Target, a HEAT repeat domain-containing protein from Streptomyces: MQVRKDSDGPLYALCVKAIQSLGEIGTPEANRFLKGIATSEPSVWPAPLRWHAAEELGIEDELGFDEDEMLGGL

Starting antibody Fv (chains numbered sequentially, with H: marking heavy-chain residues, L: light-chain residues and no prefix the target's): VH: EVQLVESGGGLVQPGGSLRLSCAASGYTFTKHNIHWVRQAPGKGLEWVARVRIRRLIISYNQKFKGRFTLSVDNSKNTAYLQMNSLRAEDTAVYYCARSIRQWWGQGTLVTVSS VL: DIQMTQSPSSLSASVGDRVTITCRSSQSISDDFGLYLFHWYQQKPGKAPKLLIYTVYNLASGVPSRFSGSGSGTDFTLTISSLQPEDFATYFCSQIHDGRYTFGQGTKVEIK

Here is the predicted structure of the unmutated complex.
């Protein structure tokens, strides 16, 4: 499991795909892992991945996450 | 300049129906969730339903299952609450809210009385 | 379903007083990460509710620092450190669990 990651390149794209796959699986274990990403320190998971995990769970609003701020305008 | 404006409230007899509208503006409608929350006169807040518009996933308070239906029309930036088989206890101000955080409409009053 | 019970139902206090409102959930809503999707709202007569605090501790934008939140497990607290005239309102707790939202019944704060 990657605790820290680069914000560019193939590793980032892989992490996004993994987050999306976990959302599709939807088991309690998958959801717990997504919540761990969503609530992590910025030094562990970067803002775009935290936003994606929160949105898969449907809690991005409750966490106060703003899409434009966290995705950096794309 | 996010605005949410409810409409469609009014006086209706028990057993009747009403459709409430929540017209949204000032943001990208499909990027955010919409809630319906109601408040009976002198009473507390009661969550009715949420739509995750990006996913078209709707969740209801089980209390209203089968009587109230949430829907959206993305071309009009509008969410709807269809209320059927209304009862006196459904008398309340109905609010819509984006993200339930700080963008709430002014509310629309529904009165169910003979 | 999770039930949210607030105490007290109403209270009267003077400007400058420290006010404490509690909210108890019928079961713990925490996860392994200590996250509680638990919020406080303020509502003034004739107005829509306004978010004060989200995720137990975090002040919403523009909310004065005299408001604070705390709690864990099933017990949560909203504190107003020095009550002001504009704080006359009804306060609601709320929580989200399994995609379902519930509110406490409310606490009315009146100025003596």
């Amino acid at each position: 499991m990657q605790v820290r990651k680069d914000s560019d390149g193939p590793l980032y794209a892989l992490c996004v795909k993994a987050i999306q796959s976990l959302g599709e699986i939807g088991t309690p274990e998958a959801n717990r892992f997504l919540k761990g990403i969503a609530t992590s320190e910025p030094s562990v998971w970067p803002a775009p991945l935290r936003w994606h995990a929160a949105e898969e769970l449907g809690i991005e609003d409750e966490l106060g996450f703003d899409e434009d701020e966290m995705l950096g305008g794309l | 300049e996010v605005q949410l404006v409810e409409s469609g409230g009014g006086l209706v007899q028990p057993g009747g129906s009403l459709r409430l509208s929540c017209a949204a503006s000032g943001y990208t409608f499909t990027k955010h969730n919409i809630h319906w929350v109601r408040q009976a006169p002198g009473k507390g807040l009661e969550w009715v339903a949420r739509v995750r518009i990006r996913r078209l996933i709707i969740s209801y308070n089980q209390k209203f299952k089968g009587r109230f239906t949430l829907s959206v029309d993305n071309s009009k930036n509008t969410a709807y609450l269809q209320m059927n088989s209304l009862r006196a206890e459904d008398t309340a101000v109905y609010y819509c809210a984006r993200s339930i955080r700080q963008w709430w409409g002014q509310g629309t009053l529904v009165t169910v009385s003979s | 379903d999770i039930q949210m019970t607030q105490s007290p139902s109403s209270l009267s206090a003077s400007v400058g007083d420290r006010v404490t409102i509690t909210c108890r959930s019928s079961q713990s809503i925490s996860d392994d990460f200590g996250l509680y999707l638990f919020h406080w709202y303020q509502q003034k007569p004739g107005k829509a509710p306004k978010l004060l605090i989200y995720t137990v501790y975090n002040l919403a934008s523009g909310v004065p620092s005299r408001f604070s939140g705390s709690g864990s497990g099933t017990d949560f607290t909203l504190t107003i450190s020095s009550l002001q005239p504009e704080d006359f309102a009804t306060y609601f707790c709320s929580q989200i669990h399994d995609g379902r939202y519930t509110f406490g019944q409310g606490t009315k704060v009146e100025i003596k």

All structures and binding effects described here were computed, not measured.

## Mutant 1: H:I100T+L:D31I

Judged against the starting design, H:I100T+L:D31I was predicted to diminish binding. L:D31, in CDR-L1, had packed against K35 and formed a salt bridge with it, while H:I100, in CDR-H3, had only grazed E62. Neither replacement kept a steady contact. Losing the charge pair was a plausible cause, although the substitutions were not tested separately.

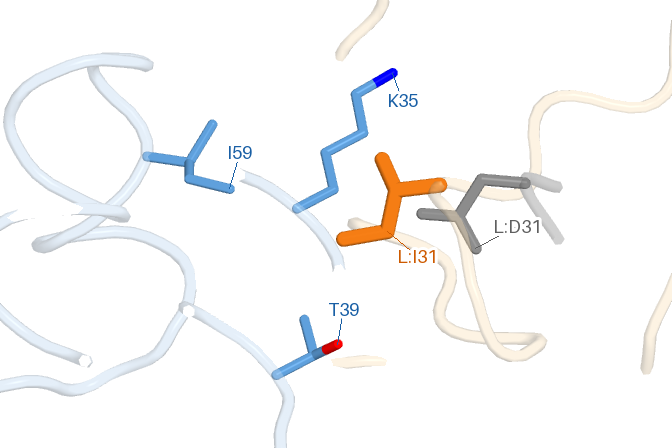
L:D31I near K35, T39 and I59, with the old side chain in gray, the new one in orange and target residues in blue. Here and below, any dashes link polar atoms that lie close in one sampled model; the text counts only contacts that most of the models share.

## Mutant 2: L:Y101S

The modelled effect of L:Y101S was a large impairment. In CDR-L3, the tyrosine had rested against E62 and hydrogen-bonded to it. The mutant could not be placed on the target with confidence. Serine retains a hydroxyl, but probably lacked the reach and packing surface of the ring.

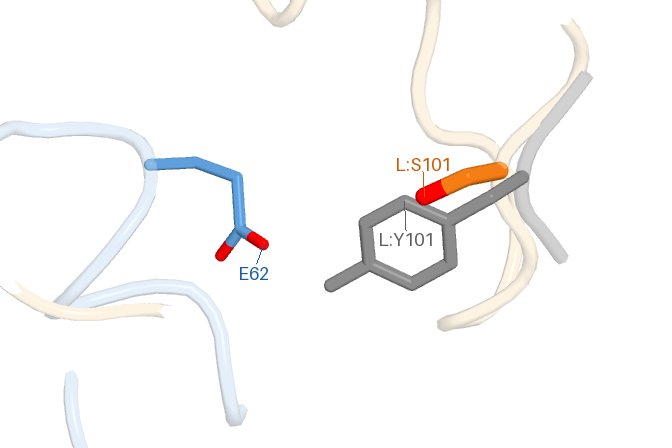
L:Y101S beside E62, with the mutant overlaid on the earlier design's pose.

## Mutant 3: H:R101M

H:R101M left the predicted hold on the target about as it was and was not retained. The CDR-H3 arginine had packed against D61 and G64, whereas methionine made no lasting contact. L:H39 lost touch with E62, but H:R50 gained a salt bridge to that residue and H:N33 engaged D61 further, which may have compensated.

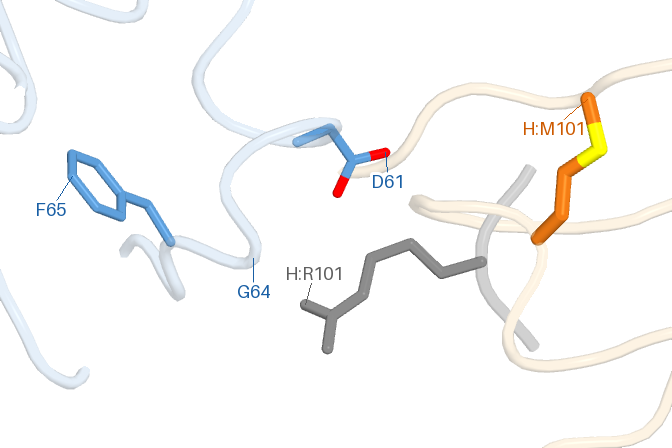
H:R101M with D61, G64 and F65.

## Mutant 4: L:F33S

Relative to the starting design, L:F33S conferred improved predicted binding, and the mutant became the best design so far. The CDR-L1 phenylalanine had lain against R32, K35 and G36, while serine only brushed K35. The salt bridge from L:D32 to R32 disappeared, and H:R101 gained a hydrogen bond to the D61 backbone. This net loss of contact did not readily explain the gain.

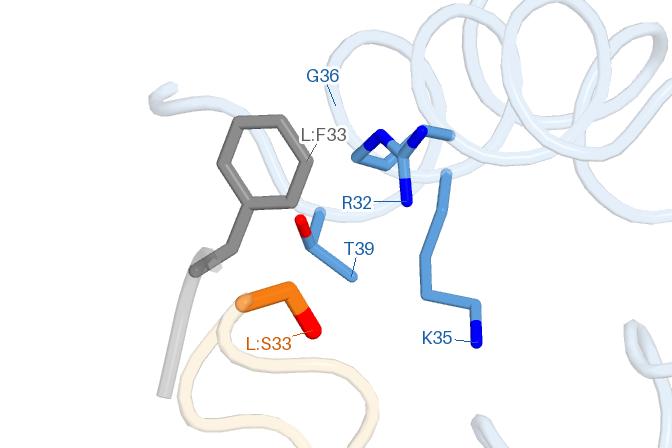
L:F33S with R32, K35, G36 and T39.

## Mutant 5: H:N33K+H:I100R

For H:N33K+H:I100R, the prediction was a severe impairment. H:N33, in CDR-H1, had hydrogen-bonded to E60 and D61, and H:I100 had lain at the edge of E62. No reliable binding pose emerged. Positive charge might seem suited to this acidic stretch, but one or both of the longer side chains may not have fitted.

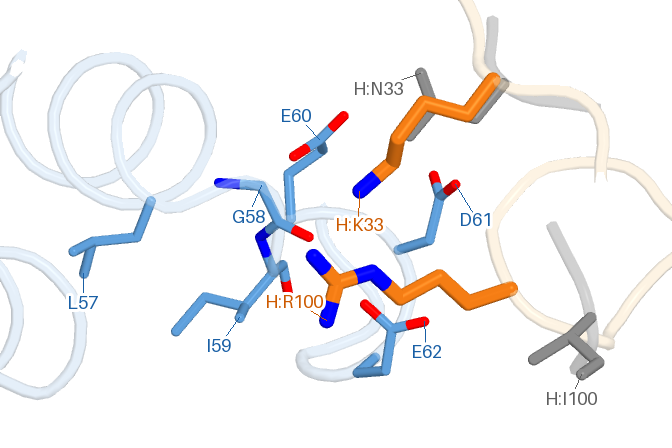
H:N33K+H:I100R near target residues L57 to E62, overlaid on the earlier design's pose.

## Mutant 6: H:R55I

H:R55I left the computed hold far looser than that of the best design so far. This CDR-H2 arginine had formed salt bridges with E55 and E56, helical neighbours on the target. Isoleucine can pair with neither carboxylate, which probably explained why the mutant found no convincing placement.

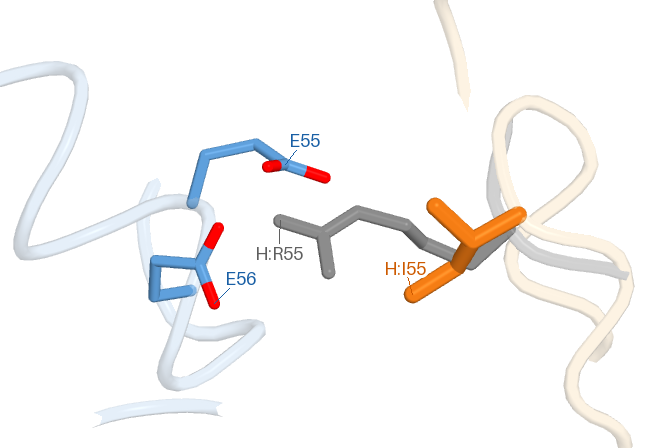
H:R55I beside E55 and E56, overlaid on the earlier design's pose.

## Mutant 7: H:R52G+H:R54L

Against the best design so far, H:R52G+H:R54L was predicted to diminish binding greatly. H:R52 had bonded to both the carboxylate and backbone of E55 and packed against G58. H:R54 had lain against W51 and E55 and formed a salt bridge with E67. The mutant's pose was uncertain. Stripping positive charge from CDR-H2 was the likely cause, though each substitution's share was unresolved.

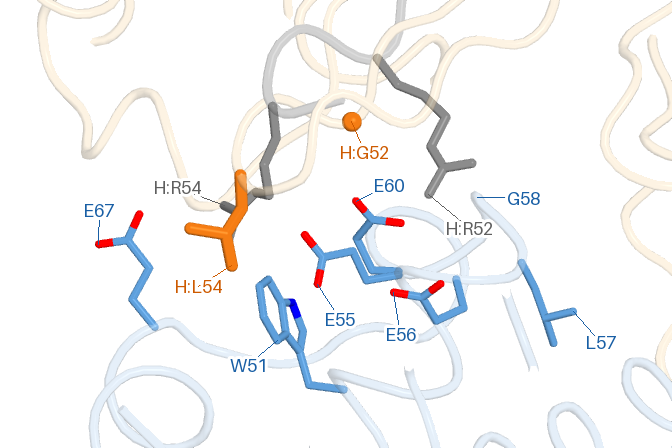
H:R52G+H:R54L with W51, E55, E56, L57, G58, E60 and E67.

## Mutant 8: L:I96K

The expected effect of L:I96K was an impairment. The CDR-L3 isoleucine had packed against E62. Lysine kept that contact and added a salt bridge to E62 and a hydrogen bond to the G58 backbone. L:D32 also regained its pairing with R32, and L:L37 reached E62. These gains did not account for the outcome, but the cost of partly burying a charge may have outweighed them.

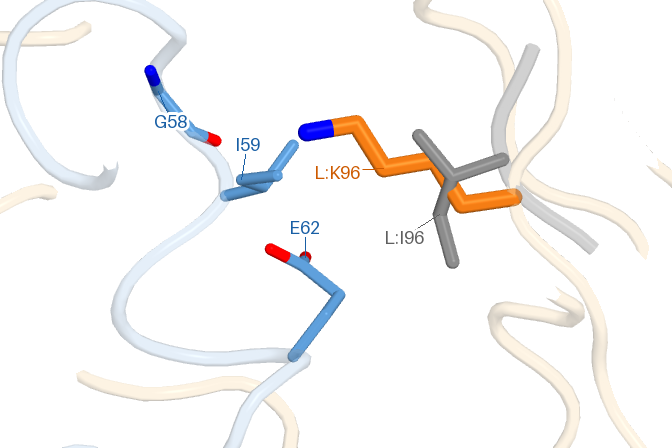
L:I96K with G58, I59 and E62.

## Mutant 9: H:S99Y

H:S99Y loosened the modelled hold relative to the best design so far. Serine and tyrosine both packed against D61 from CDR-H3, so the ring brought no new partner. Elsewhere, H:K31 gained contact with E67 and L:L35 lost contact with K35. The contacts gave no clear explanation, although the added bulk may have crowded the site.

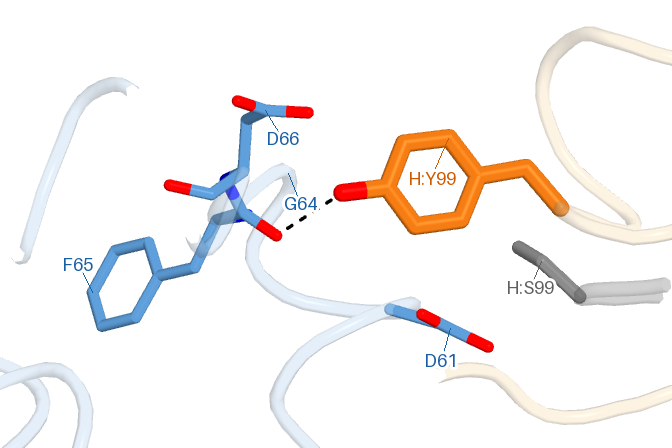
H:S99Y with D61, G64, F65 and D66.

## Mutant 10: L:Y101T

Compared with the best design so far, L:Y101T conferred sharply diminished predicted binding. Threonine kept neither the tyrosine's hydrogen bond to E62 nor its packing. L:H39 also lost E62, and H:N33 exchanged its hydrogen bonds to E60 and D61 for one from its backbone to D61. New contacts, including a salt bridge from H:R50 to E62, evidently did not compensate. As with serine, a hydroxyl on a short side chain appeared insufficient.

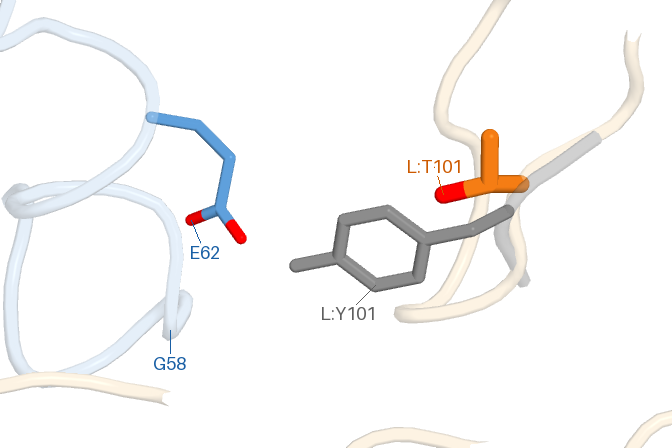
L:Y101T with G58 and E62.

## Mutant 11: L:L35V+L:I96F

The computed effect of L:L35V+L:I96F was an improvement, and this mutant became the best design so far. In CDR-L1, L:L35 had packed against K35, T39 and L63. Valine kept the T39 contact and hydrogen-bonded to K35 through its own backbone. L:F96 retained the E62 contact and extended to I59, while L:L37 gained packing against E62 and L63. Better nonpolar fit around I59 and L63 was a plausible reason, but neither substitution could be credited alone.

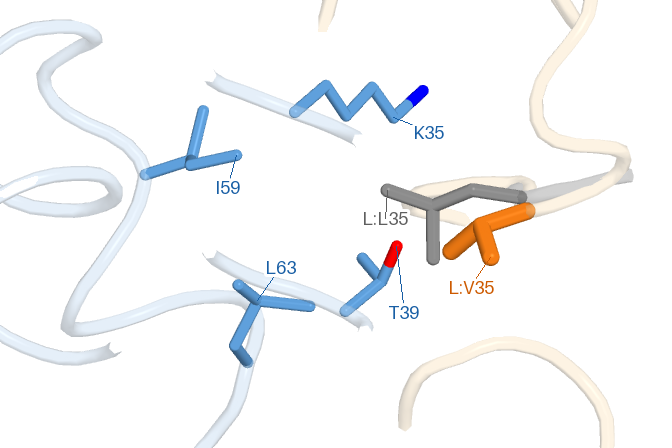
L:L35V with K35, T39, I59 and L63.

## Mutant 12: H:K31D+L:S33F

H:K31D+L:S33F left the predicted hold much looser than that of the best design so far. In CDR-H1, H:K31 had formed a salt bridge with D68, whereas aspartate made no stable contact and may have been repelled. The restored L:F33 spread over R32, K35 and G36, where serine had contacted only K35. H:R54 lost its packing against E55 and its salt bridge to E67, and L:V35 lost its backbone hydrogen bond.

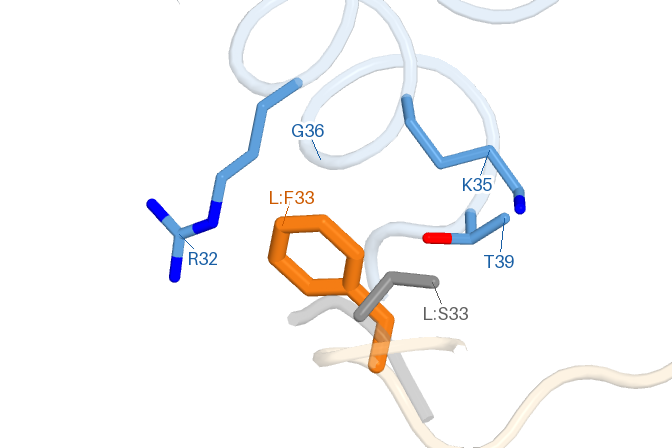
L:S33F with R32, K35, G36 and T39.

## Mutant 13: H:R50K+L:D32E

Judged against the best design so far, H:R50K+L:D32E was predicted to weaken binding greatly. In CDR-H2, lysine preserved the arginine's hydrogen bond to the G58 backbone. In CDR-L1, L:D32 had lacked a steady partner, while the longer glutamate packed against R32 and formed a salt bridge with it. The contacts therefore did not explain the decline, despite both substitutions conserving charge.

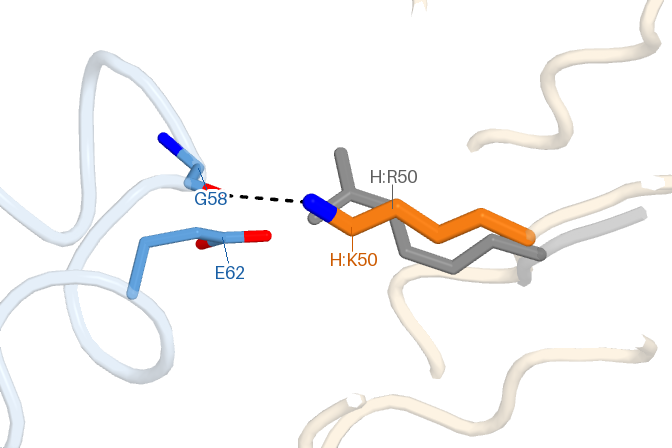
H:R50K with G58 and E62.

## Mutant 14: L:D31Q+L:D32L

For L:D31Q+L:D32L, the model indicated an impairment. Glutamine replaced the salt bridge and packing between L:D31 and K35 with a hydrogen bond. L:L32 packed against K35, unlike the unengaged aspartate, and L:V35 lost its backbone bond to that lysine. Together with mutant 1, this suggested that K35 preferred an acidic partner, although L:D31 was never changed alone.

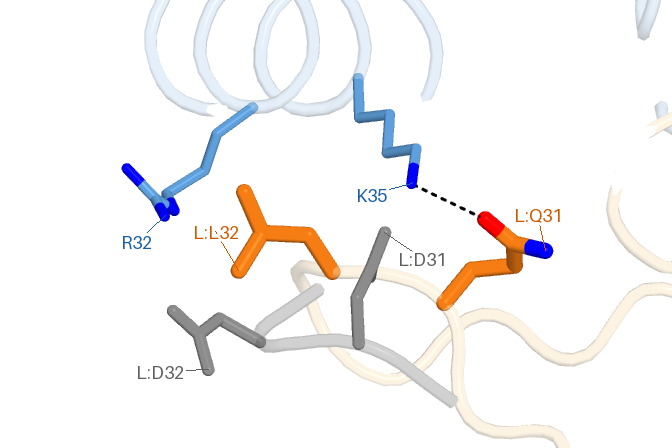
L:D31Q+L:D32L near R32 and K35, with the earlier binder overlaid on the new pose.

## Mutant 15: L:S33F

L:S33F left the expected hold essentially unchanged, and serine was kept. Phenylalanine again added R32 and G36 to serine's contact with K35, while L:V35 lost its backbone hydrogen bond. The advantage of serine seen in mutant 4 thus appeared to depend on context. The result also pointed to H:K31D, alone or in combination, as the source of the decline in mutant 12.

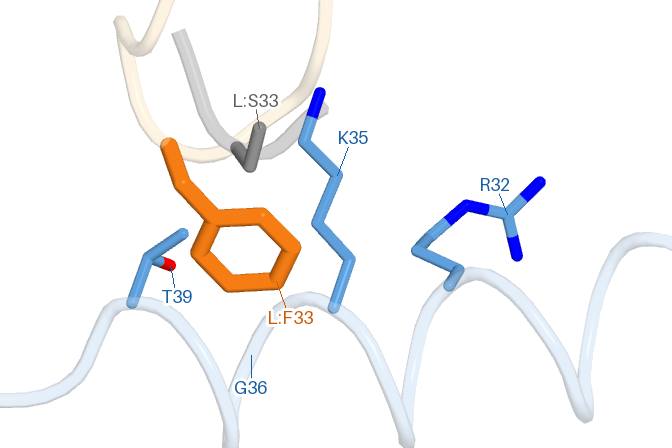
L:S33F alongside R32, K35, G36 and T39.

## Mutant 16: H:R54S

Relative to the best design so far, H:R54S conferred greatly diminished predicted binding. Arginine had packed against W51 and E55 and formed salt bridges with E55 and E67. Serine scarcely reached E55, and H:R101 gained packing against D61 without making up the loss. Consistent with mutant 7, the position seemed to need both length and positive charge.

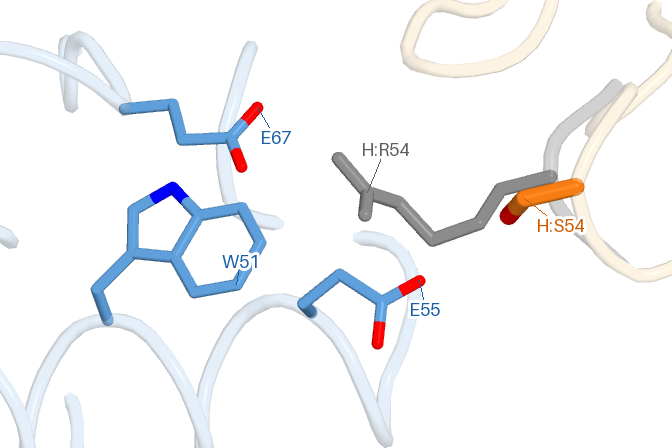
H:R54S with W51, E55 and E67.

## Mutant 17: H:R55N

The modelled effect of H:R55N was a large impairment. The salt bridges to E55 and E56 vanished, and asparagine found no steady partner. H:N33 lost its original hydrogen bonds and L:H39 lost E62, while H:H32 and the H:N33 backbone engaged D61. Since polar asparagine and nonpolar isoleucine both fared poorly, arginine's charge and reach probably mattered.

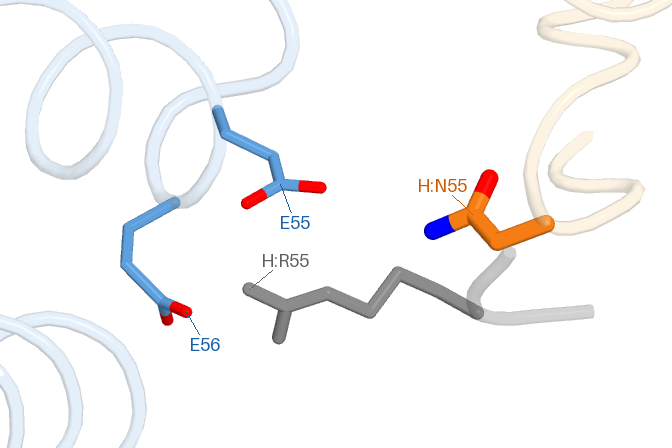
H:R55N with E55 and E56.

## Final design and target preferences

The best design overall was mutant 11, carrying L:F33S+L:L35V+L:I96F. It was predicted to bind better than the starting design, with moderate confidence in the modelled interface.

Final sequence: VH: EVQLVESGGGLVQPGGSLRLSCAASGYTFTKHNIHWVRQAPGKGLEWVARVRIRRLIISYNQKFKGRFTLSVDNSKNTAYLQMNSLRAEDTAVYYCARSIRQWWGQGTLVTVSS VL: DIQMTQSPSSLSASVGDRVTITCRSSQSISDDSGVYLFHWYQQKPGKAPKLLIYTVYNLASGVPSRFSGSGSGTDFTLTISSLQPEDFATYFCSQFHDGRYTFGQGTKVEIK

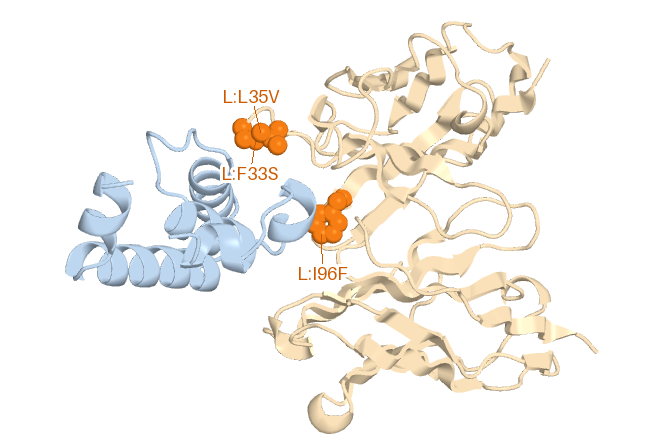
The final complex, with the target in pale blue, the binder in pale orange and side chains that differed from the start as orange spheres.

The predictions favored a basic heavy-chain surface facing the target's acidic helices. Arginines at H:54 and H:55 had the clearest support, pairing with E55, E56 and E67. Evidence from double mutants also favored keeping H:R52 for E55, H:K31 for D68 and H:N33 for E60 and D61 and, more tentatively, H:R50 beside G58.

On the light chain, the predictions favored tyrosine at L:101, combining a ring with a hydrogen bond to E62. They also favored nonpolar packing from L:V35, L:L37 and L:F96 across T39, I59 and L63, and probably an acid at L:31 for K35. L:33 accepted serine or phenylalanine, and H:101 tolerated methionine.

The changes to avoid, by these predictions, were neutralizing the CDR-H2 arginines, placing an acid at H:31, shortening L:Y101, putting a bulky ring at H:99 and introducing lysine at L:96. New salt bridges did not by themselves improve predicted binding, so the target appeared to want its existing charge pairs preserved around a well-fitted nonpolar patch.